# Antibody mutations at the surface of a Chloroflexota FeS-binding protein

The starting design is an antibody Fv that sits across a helix of its target, an FeS-binding protein from Chloroflexota. VH loops cover much of that helix, while VL loops meet its first turn and a neighbouring acidic patch. All structures and effects on binding described here come from computation, not measurement.

Target sequence: MSFLYGGPMSTHQLVRLTYPSNLLRVPVINQLIKEFDITVNILRAQIDAQNGWIDIELSGNMHIVEEAIQWLQNQGVKVEFIKE

Starting design: VH: EVQLLESGGGLVQPGGSLRLSCAASGFTVSSYAMSWVRQAPGKGLEWVSSIFRIRGLTYYADSVKGRFTISRDNSKNTLYLQMNSLRAEDTAVYYCAREPPYGQGGKESDPVWGQGTTVTVSS VL: QAVLTQPASLSASPGASASLTCTLRSGINVGRSRIYWYQQKPGSPPQYLLRYKSDSRKQQGSGVPSRFSGSKDASANAGILLISGLQSEDEADYYCMIAYNDGFVFGGGTKLTVL

The two are predicted to dock like this:
């Protein structure tokens, strides 16, 4: 929801994150929010002992969003871009 | 050693066109977000345009949208800025830059700037 | 209203400290912003100094002396570049920068004179 900013907002990017098993207990979203000045909106998720995926909306300056996506990929997270 | 070298500046009439080049060495251009930043004589720094590493998305300052196009040629490890419909206010030194990393990147990811190339738009 | 405001000039004596401010426009919270600082000497390109978001989220540029440091003044909504032990070679223009909208924005720059 962008009506509170009073004008055109920065773009957003919907992505599915798929976690490798070694990251299921790592607080990846918490680390993402701490490292990057972006808004993360969690849309849906499925996480159990063997598998984890989460759909999120990333909003903010697109330079920062691009860096955040690269950071996720470098952690070993699979990132799939979702069409709206 | 990481280096950026701009070229293609010169004197051009209003309404004209010019293409700037930025040859990179010591790193792969397509592995980083890259930008053009300009500085008018006696003035401060102004971001002009960026091309992202991921998906090659491009963004422009409002002052240049529709007139300037950023691109890269990965086979030549070179960044370009195509400038059309040039105006007197586009007169500046144009710097090519490897964008500052967001987050806690290592020292090898420091922003890097070229020496600049001068564009003069004058009748 | 400018997005980033820097004083146009500042003077300080050799050996003293200079505190260069970069004030963010109302509506932009300095606490959420990573502030980049650049030094520029006449006839040269800008040189990266450091970036600062918090004491745990900061990075010093390669080869930049530790007498250059970043901080913030939350009550003034401002980033701060502190230069201690001022030397004559510190006389330069200093720019702050943040990510903003679809790109970056620079402050207007501060000319530091070392008397």

Numbering is sequential along each chain rather than by an antibody scheme. Binder residues are marked VH or VL; unmarked residues belong to the target.

In CDR-H2, VH Phe52 and VH Ile54 lie along the target helix between Met62 and Gln70. VH Glu99 and VL Phe104 meet target His63, and the CDR-L3 backbone hydrogen-bonds to Asn61. VL Arg32, VL Arg34 and VL Arg57 face the acidic Glu35 and Asp37.

Each mutant is made from, and compared with, the reference: the best design up to that point.

## 1. VH Ile54→Arg / VH Arg55→Trp

Q: VH Ile54 rests against target Glu66, Ile69 and Gln70, while VH Arg55 hydrogen-bonds to Gln13 and touches Phe81. What happens with arginine and tryptophan in their places?

A: Computed binding goes down, and the start remains the reference. The mutant cannot be placed reliably, so its contacts are unknown. A charge beside Ile69 or a bulky ring replacing a hydrogen-bonding side chain could be responsible.

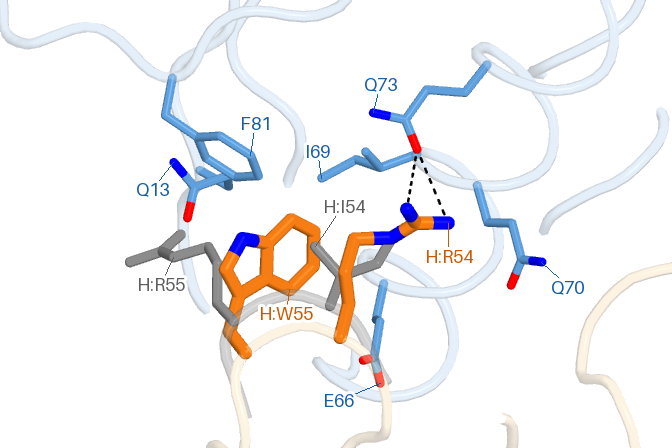
VH Ile54→Arg / VH Arg55→Trp, with old side chains in gray, new ones in orange, and target residues including Gln13, Ile69 and Phe81 in blue. Only one of the repeated predictions is pictured each time, with dashes for its possible hydrogen bonds; the text follows the consensus of the predictions, so the two can differ.

## 2. VH Ile54→Glu / VL Gly103→Pro

Q: VH Ile54 lies on the target helix, and the VL Gly103 backbone bonds to Asn61. How do an acid and a proline fare?

A: The pair is predicted to be deleterious and is dropped. No dependable pose emerges. Glutamate may be repelled by Glu66, and proline, which lacks a backbone NH, may disturb the loop at Asn61.

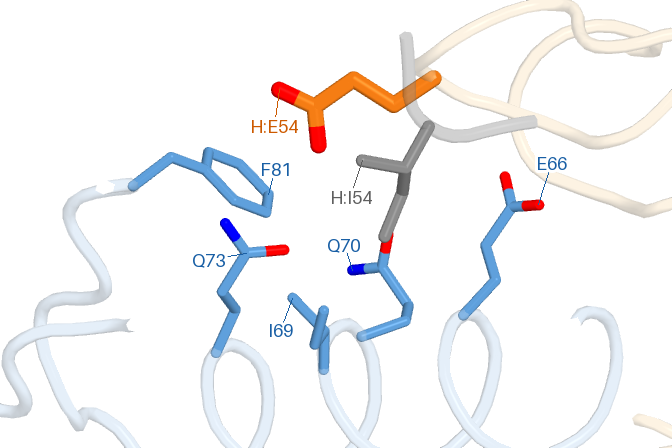
VH Ile54→Glu beside target Glu66, Ile69 and Gln70.

## 3. VH Glu108→Val / VL Asn101→Gly

Q: VH Glu108 has no lasting contact with the target, and VL Asn101 bonds to Asn61 through its backbone. What do valine and glycine do?

A: They are expected to help, and this mutant becomes the reference. VL Gly101 keeps the backbone bond, and VH Val108 still has no regular partner. The contacts do not explain the gain, though glycine may let the loop turn more easily.

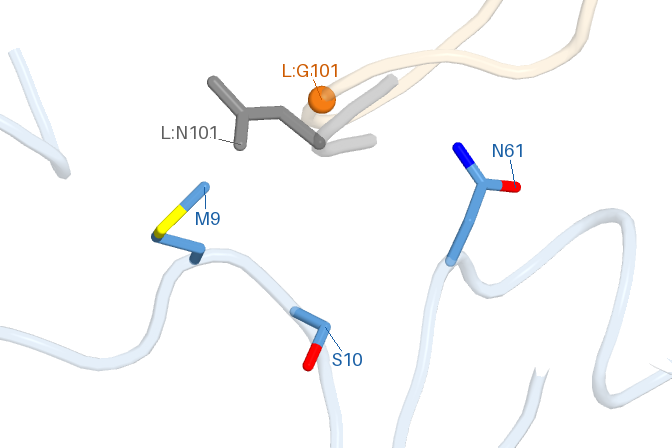
VL Asn101→Gly near target Met9, Ser10 and Asn61.

## 4. VH Ile54→Met / VL Arg32→Asn

Q: VH Ile54 now touches Met62, Glu66 and Phe81, with a backbone bond to Glu66. VL Arg32 forms a salt bridge with Asp37. What follows from methionine and asparagine?

A: The change is predicted to be neutral, so the reference stays. The binder shifts, putting VH Met54 against Ile69 and Gln70 and VL Asn32 against Leu4. Among other changes, VH Glu99 loses its bond to His63 and VH Arg53 gains a salt bridge to Glu67. Gains and losses may cancel.

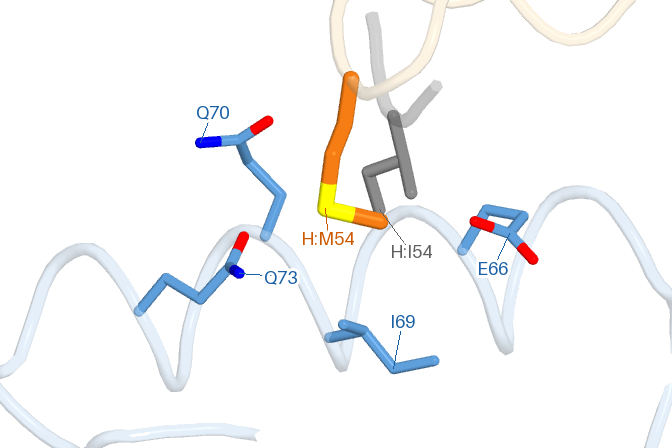
VH Ile54→Met near target Ile69 and Gln70, with the old binder laid onto the new pose.

## 5. VH Arg53→Thr / VL Gly103→Ala

Q: Both old residues make backbone hydrogen bonds, VH Arg53 to Glu66 and VL Gly103 to Asn61. Do their side chains matter?

A: These replacements are expected to hurt and are not kept. The resulting pose is uncertain. Side chains influence backbone shape, so a branched threonine or a methyl added to glycine could misalign either bond.

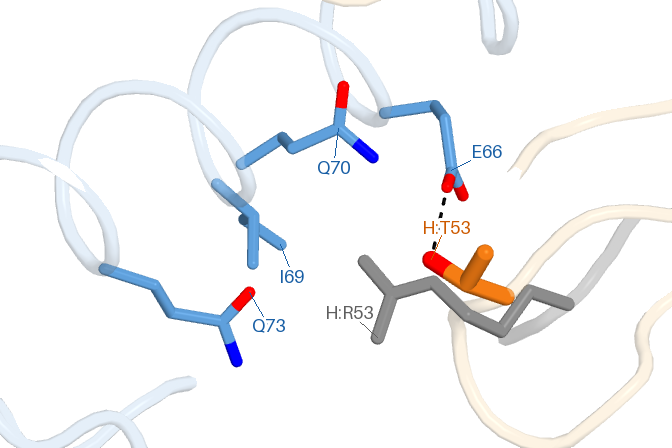
VH Arg53→Thr beside target Glu66, Gln70 and Gln73.

## 6. VH Ile54→Phe / VH Gly106→Gln

Q: VH Ile54 sits among Met62, Glu66 and Phe81, and the VH Gly106 backbone bonds to Asn74. What if both residues grow?

A: Computed binding falls, leaving the reference unchanged. Without a trustworthy pose, the cause is a guess: a rigid ring may crowd the helix, or CDR-H3 may need glycine's flexibility.

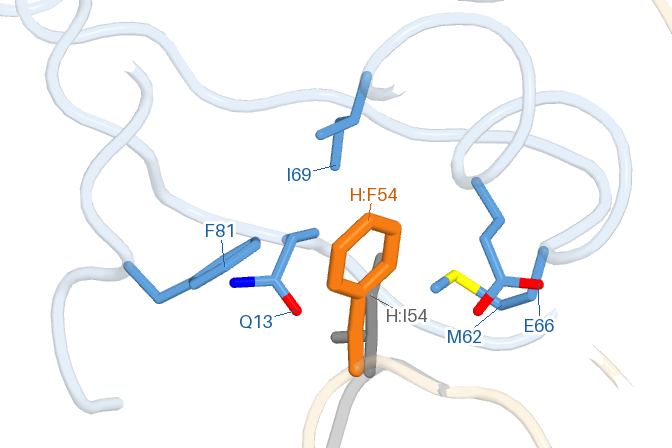
VH Ile54→Phe among target Met62, Glu66, Ile69 and Phe81.

## 7. VL Arg32→Asn / VL Arg34→Tyr

Q: VL Arg32 pairs with Asp37, and VL Arg34 with Glu35 and Glu67. What is the effect of uncharged replacements?

A: It is predicted to be deleterious, so both arginines stay. No clear binding arrangement is found. Removing positive charge probably weakens attraction to the acidic patch. VL Asn32 also appears in neutral mutant 4, which points toward VL position 34 or the combined loss without proving either.

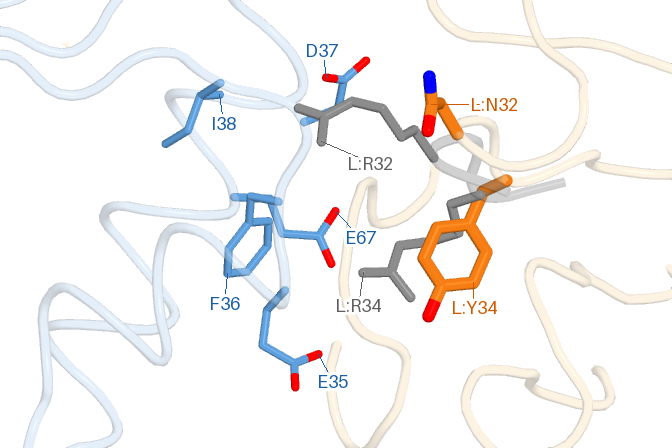
VL Arg32→Asn / VL Arg34→Tyr facing target Glu35, Asp37 and Glu67.

## 8. VH Tyr59→Gln / VH Gln104→Pro

Q: VH Tyr59 hydrogen-bonds to Thr11 and leans on Met62, while VH Gln104 has no consistent target partner. How do glutamine and proline compare?

A: Computed binding goes up, and both mutations enter the reference. VH Gln59 makes no stable contact, and VH Pro104 only grazes Gln75, so the contacts offer no explanation. Proline might hold CDR-H3 in a useful shape.

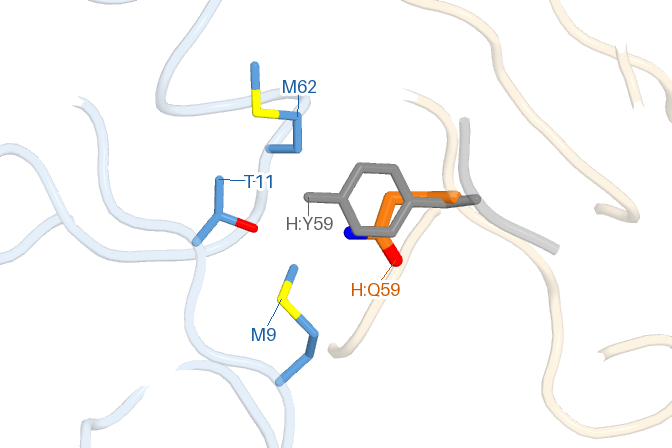
VH Tyr59→Gln near target Met9, Thr11 and Met62.

## 9. VH Phe52→Lys / VH Pro100→Gln

Q: VH Phe52 covers Met62, His63 and Glu66, whereas VH Pro100 makes no persistent contact. What comes of lysine and glutamine here?

A: The mutant is predicted to be strongly deleterious and is set aside. Its position on the target is unresolved. Lysine probably cannot replace the broad aromatic face, although losing proline may also loosen CDR-H3.

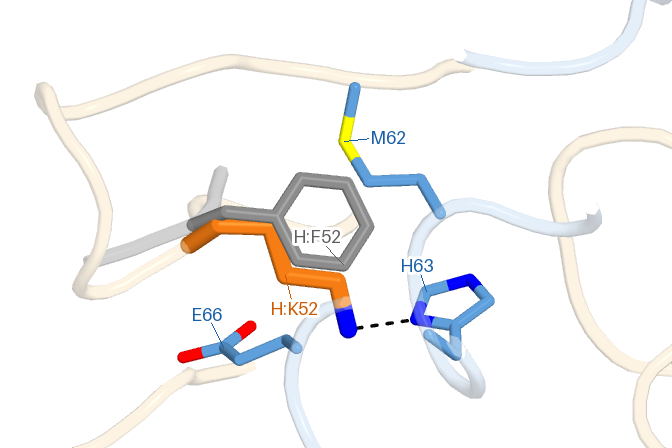
VH Phe52→Lys against target Met62, His63 and Glu66.

## 10. VH Pro101→Asn / VH Gly103→Asp

Q: VH Pro101 only brushes Gln70, as VH Gly103 does Asn74. What do polar side chains change?

A: Computed binding rises sharply, making this the reference. VH Asn101 lies against Gln70 and hydrogen-bonds to it, while VH Asp103 scarcely reaches Asn74. Elsewhere, VH Glu99 settles against His63 and VL Arg51 gains a salt bridge to Glu67. The amide pairing and a closer overall fit plausibly contribute, but neither mutation is tested alone.

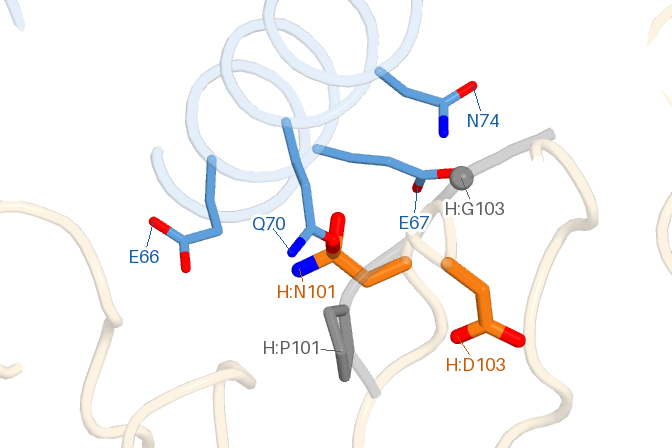
VH Pro101→Asn / VH Gly103→Asp along target Glu67, Gln70 and Asn74.

## 11. VH Glu99→Asp / VL Phe104→Leu

Q: Both old residues press against His63, and VH Glu99 also hydrogen-bonds to it. What happens when each is made smaller?

A: Computed binding is about level, and the reference stands. VH Asp99 hardly reaches His63, but VL Leu104 stays against it, and VL Arg57 gains a bond to the Lys34 backbone. That bond may offset the one lost.

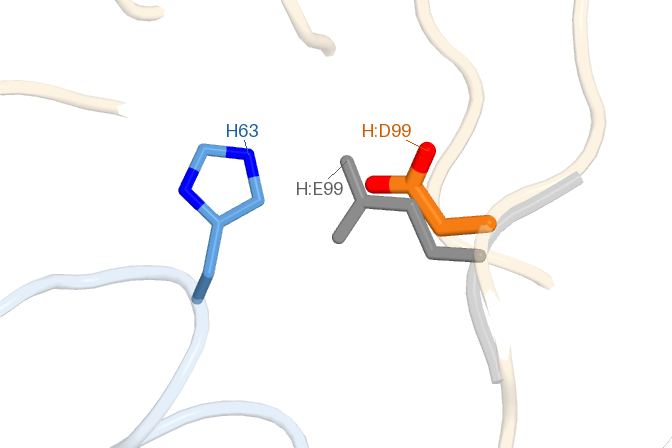
VH Glu99→Asp beside target His63.

## 12. VH Ser50→His / VL Phe104→Ser

Q: VH Ser50 touches and hydrogen-bonds to His63, which VL Phe104 also flanks. What if the small residue grows and the large one shrinks?

A: This is expected to hurt badly, and neither mutation is kept. VH His50 retains the bond and the contact, but VL Ser104 makes only slight contact with His63. VH Trp47 loses His63, and VL Lys53 loses Glu35. The snug enclosure of His63 probably matters beyond the hydrogen bond alone.

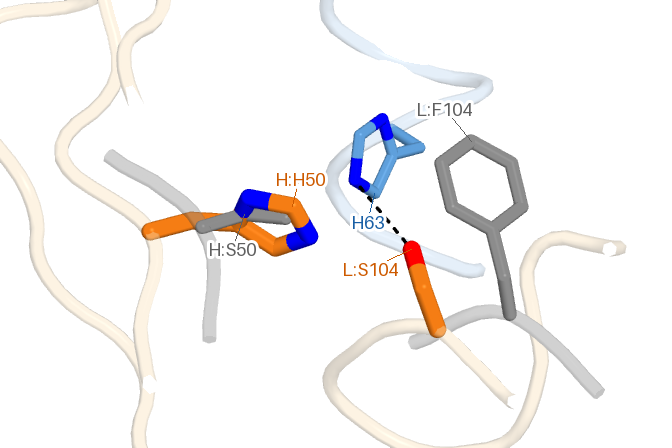
VH Ser50→His / VL Phe104→Ser around target His63.

## 13. VH Gln59→Leu / VL Tyr36→His

Q: VH Gln59 lightly touches Met62, and VL Tyr36 just reaches Glu67. How do leucine and histidine perform?

A: The pair is predicted to be neutral and is not adopted. VH Leu59 nestles against Met62, VH Arg53 gains a bond to the Glu66 backbone, and VL His36 has no regular contact. The added packing may be too modest to matter, or be offset in VL.

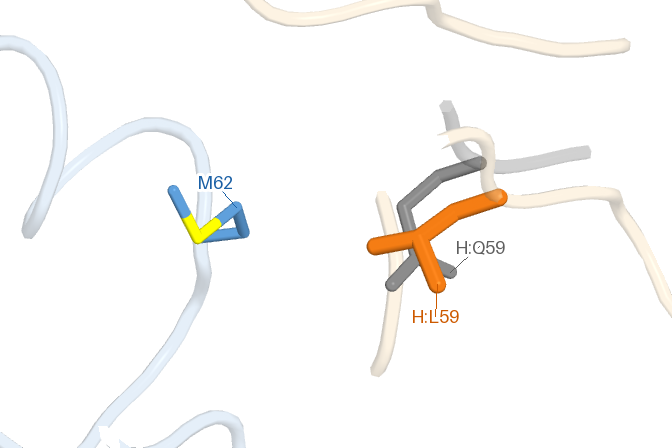
VH Gln59→Leu beside target Met62.

## 14. VH Gln59→Tyr / VL Phe104→Leu

Q: VH Gln59 skims Met62, and VL Phe104 lies against His63. What results from returning to tyrosine at the first site with leucine at the second?

A: The combination is predicted to be beneficial and becomes the reference. VH Tyr59 contacts Ser10 and Met62 and bonds to the Ser10 backbone, while VL Leu104 maintains contact with His63. Tyrosine's ring and hydroxyl may both be useful, in which case mutant 8 gains despite losing them. Neither comparison isolates this position.

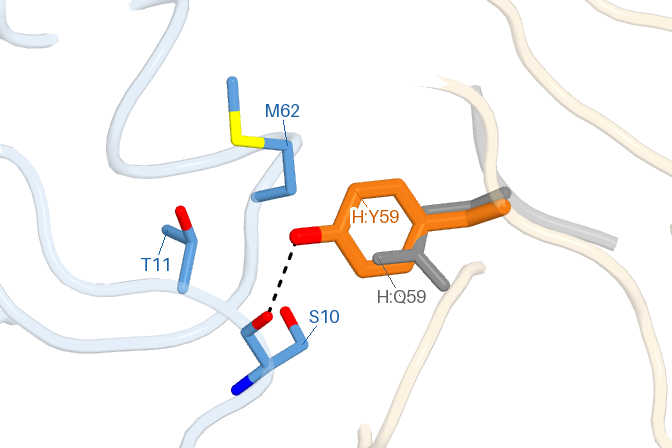
VH Gln59→Tyr near target Ser10, Thr11 and Met62.

## 15. VH Pro104→Ser / VL Leu104→His

Q: VH Pro104 grazes Asn74, and VL Leu104 rests on His63. What do more polar residues do here?

A: Computed binding changes little, so the reference is retained. Both new residues keep those contacts, suggesting that histidine is large enough to flank His63. VH Tyr59 loses Ser10 and VH Asn101 loses its bond to Gln70; why this costs so little is unclear.

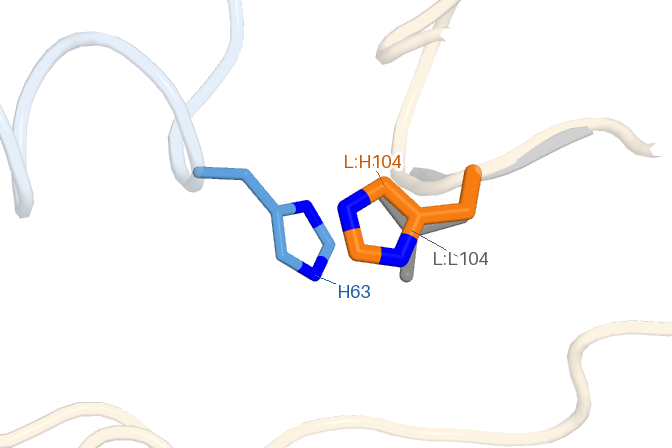
VL Leu104→His beside target His63.

## The final design and what the target favors

Mutant 14 is the best overall, with computed binding far above the start and a confidently predicted interface. It carries VH Pro101→Asn / VH Gly103→Asp / VH Gln104→Pro / VH Glu108→Val / VL Asn101→Gly / VL Phe104→Leu.

Final design: VH: EVQLLESGGGLVQPGGSLRLSCAASGFTVSSYAMSWVRQAPGKGLEWVSSIFRIRGLTYYADSVKGRFTISRDNSKNTLYLQMNSLRAEDTAVYYCAREPNYDPGGKVSDPVWGQGTTVTVSS VL: QAVLTQPASLSASPGASASLTCTLRSGINVGRSRIYWYQQKPGSPPQYLLRYKSDSRKQQGSGVPSRFSGSKDASANAGILLISGLQSEDEADYYCMIAYGDGLVFGGGTKLTVL

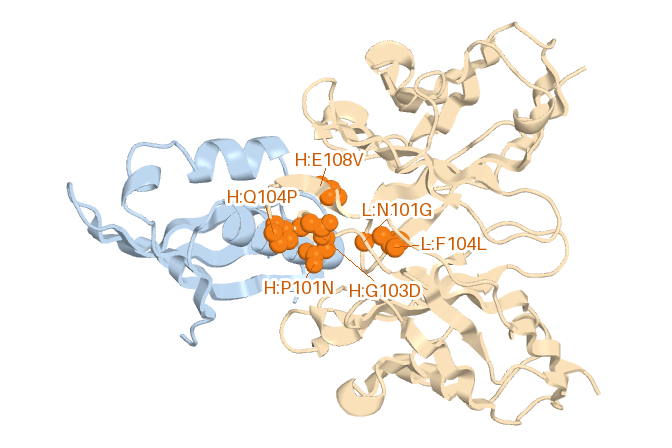
The final complex, with the target pale blue, the binder pale orange and side chains that differ from the start as orange spheres.

Because every mutant changes two residues, preferences at single positions are inferences. Along the target helix, the predictions favor an aromatic ring at VH 52 and an aliphatic side chain at VH 54. They also favor VH Tyr59 beside Met62, VH Asn101 facing Gln70, and VH Tyr102 against Phe36 and Trp71.

Around target His63, they favor a small VH Ser50, an acid at VH 99 and some bulk at VL 104, where phenylalanine, leucine and histidine all maintain contact. Glycines at VL 101 and 103 suit backbone bonding to Asn61, and VL arginines at 32, 34, 51 and 57 complement Glu35, Asp37 and Glu67.

The predictions argue against charge at VH 52 or 54, a ring at VH 54, replacing VL Gly103, removing both CDR-L1 contact arginines, or enlarging VH 50 while shrinking VL 104.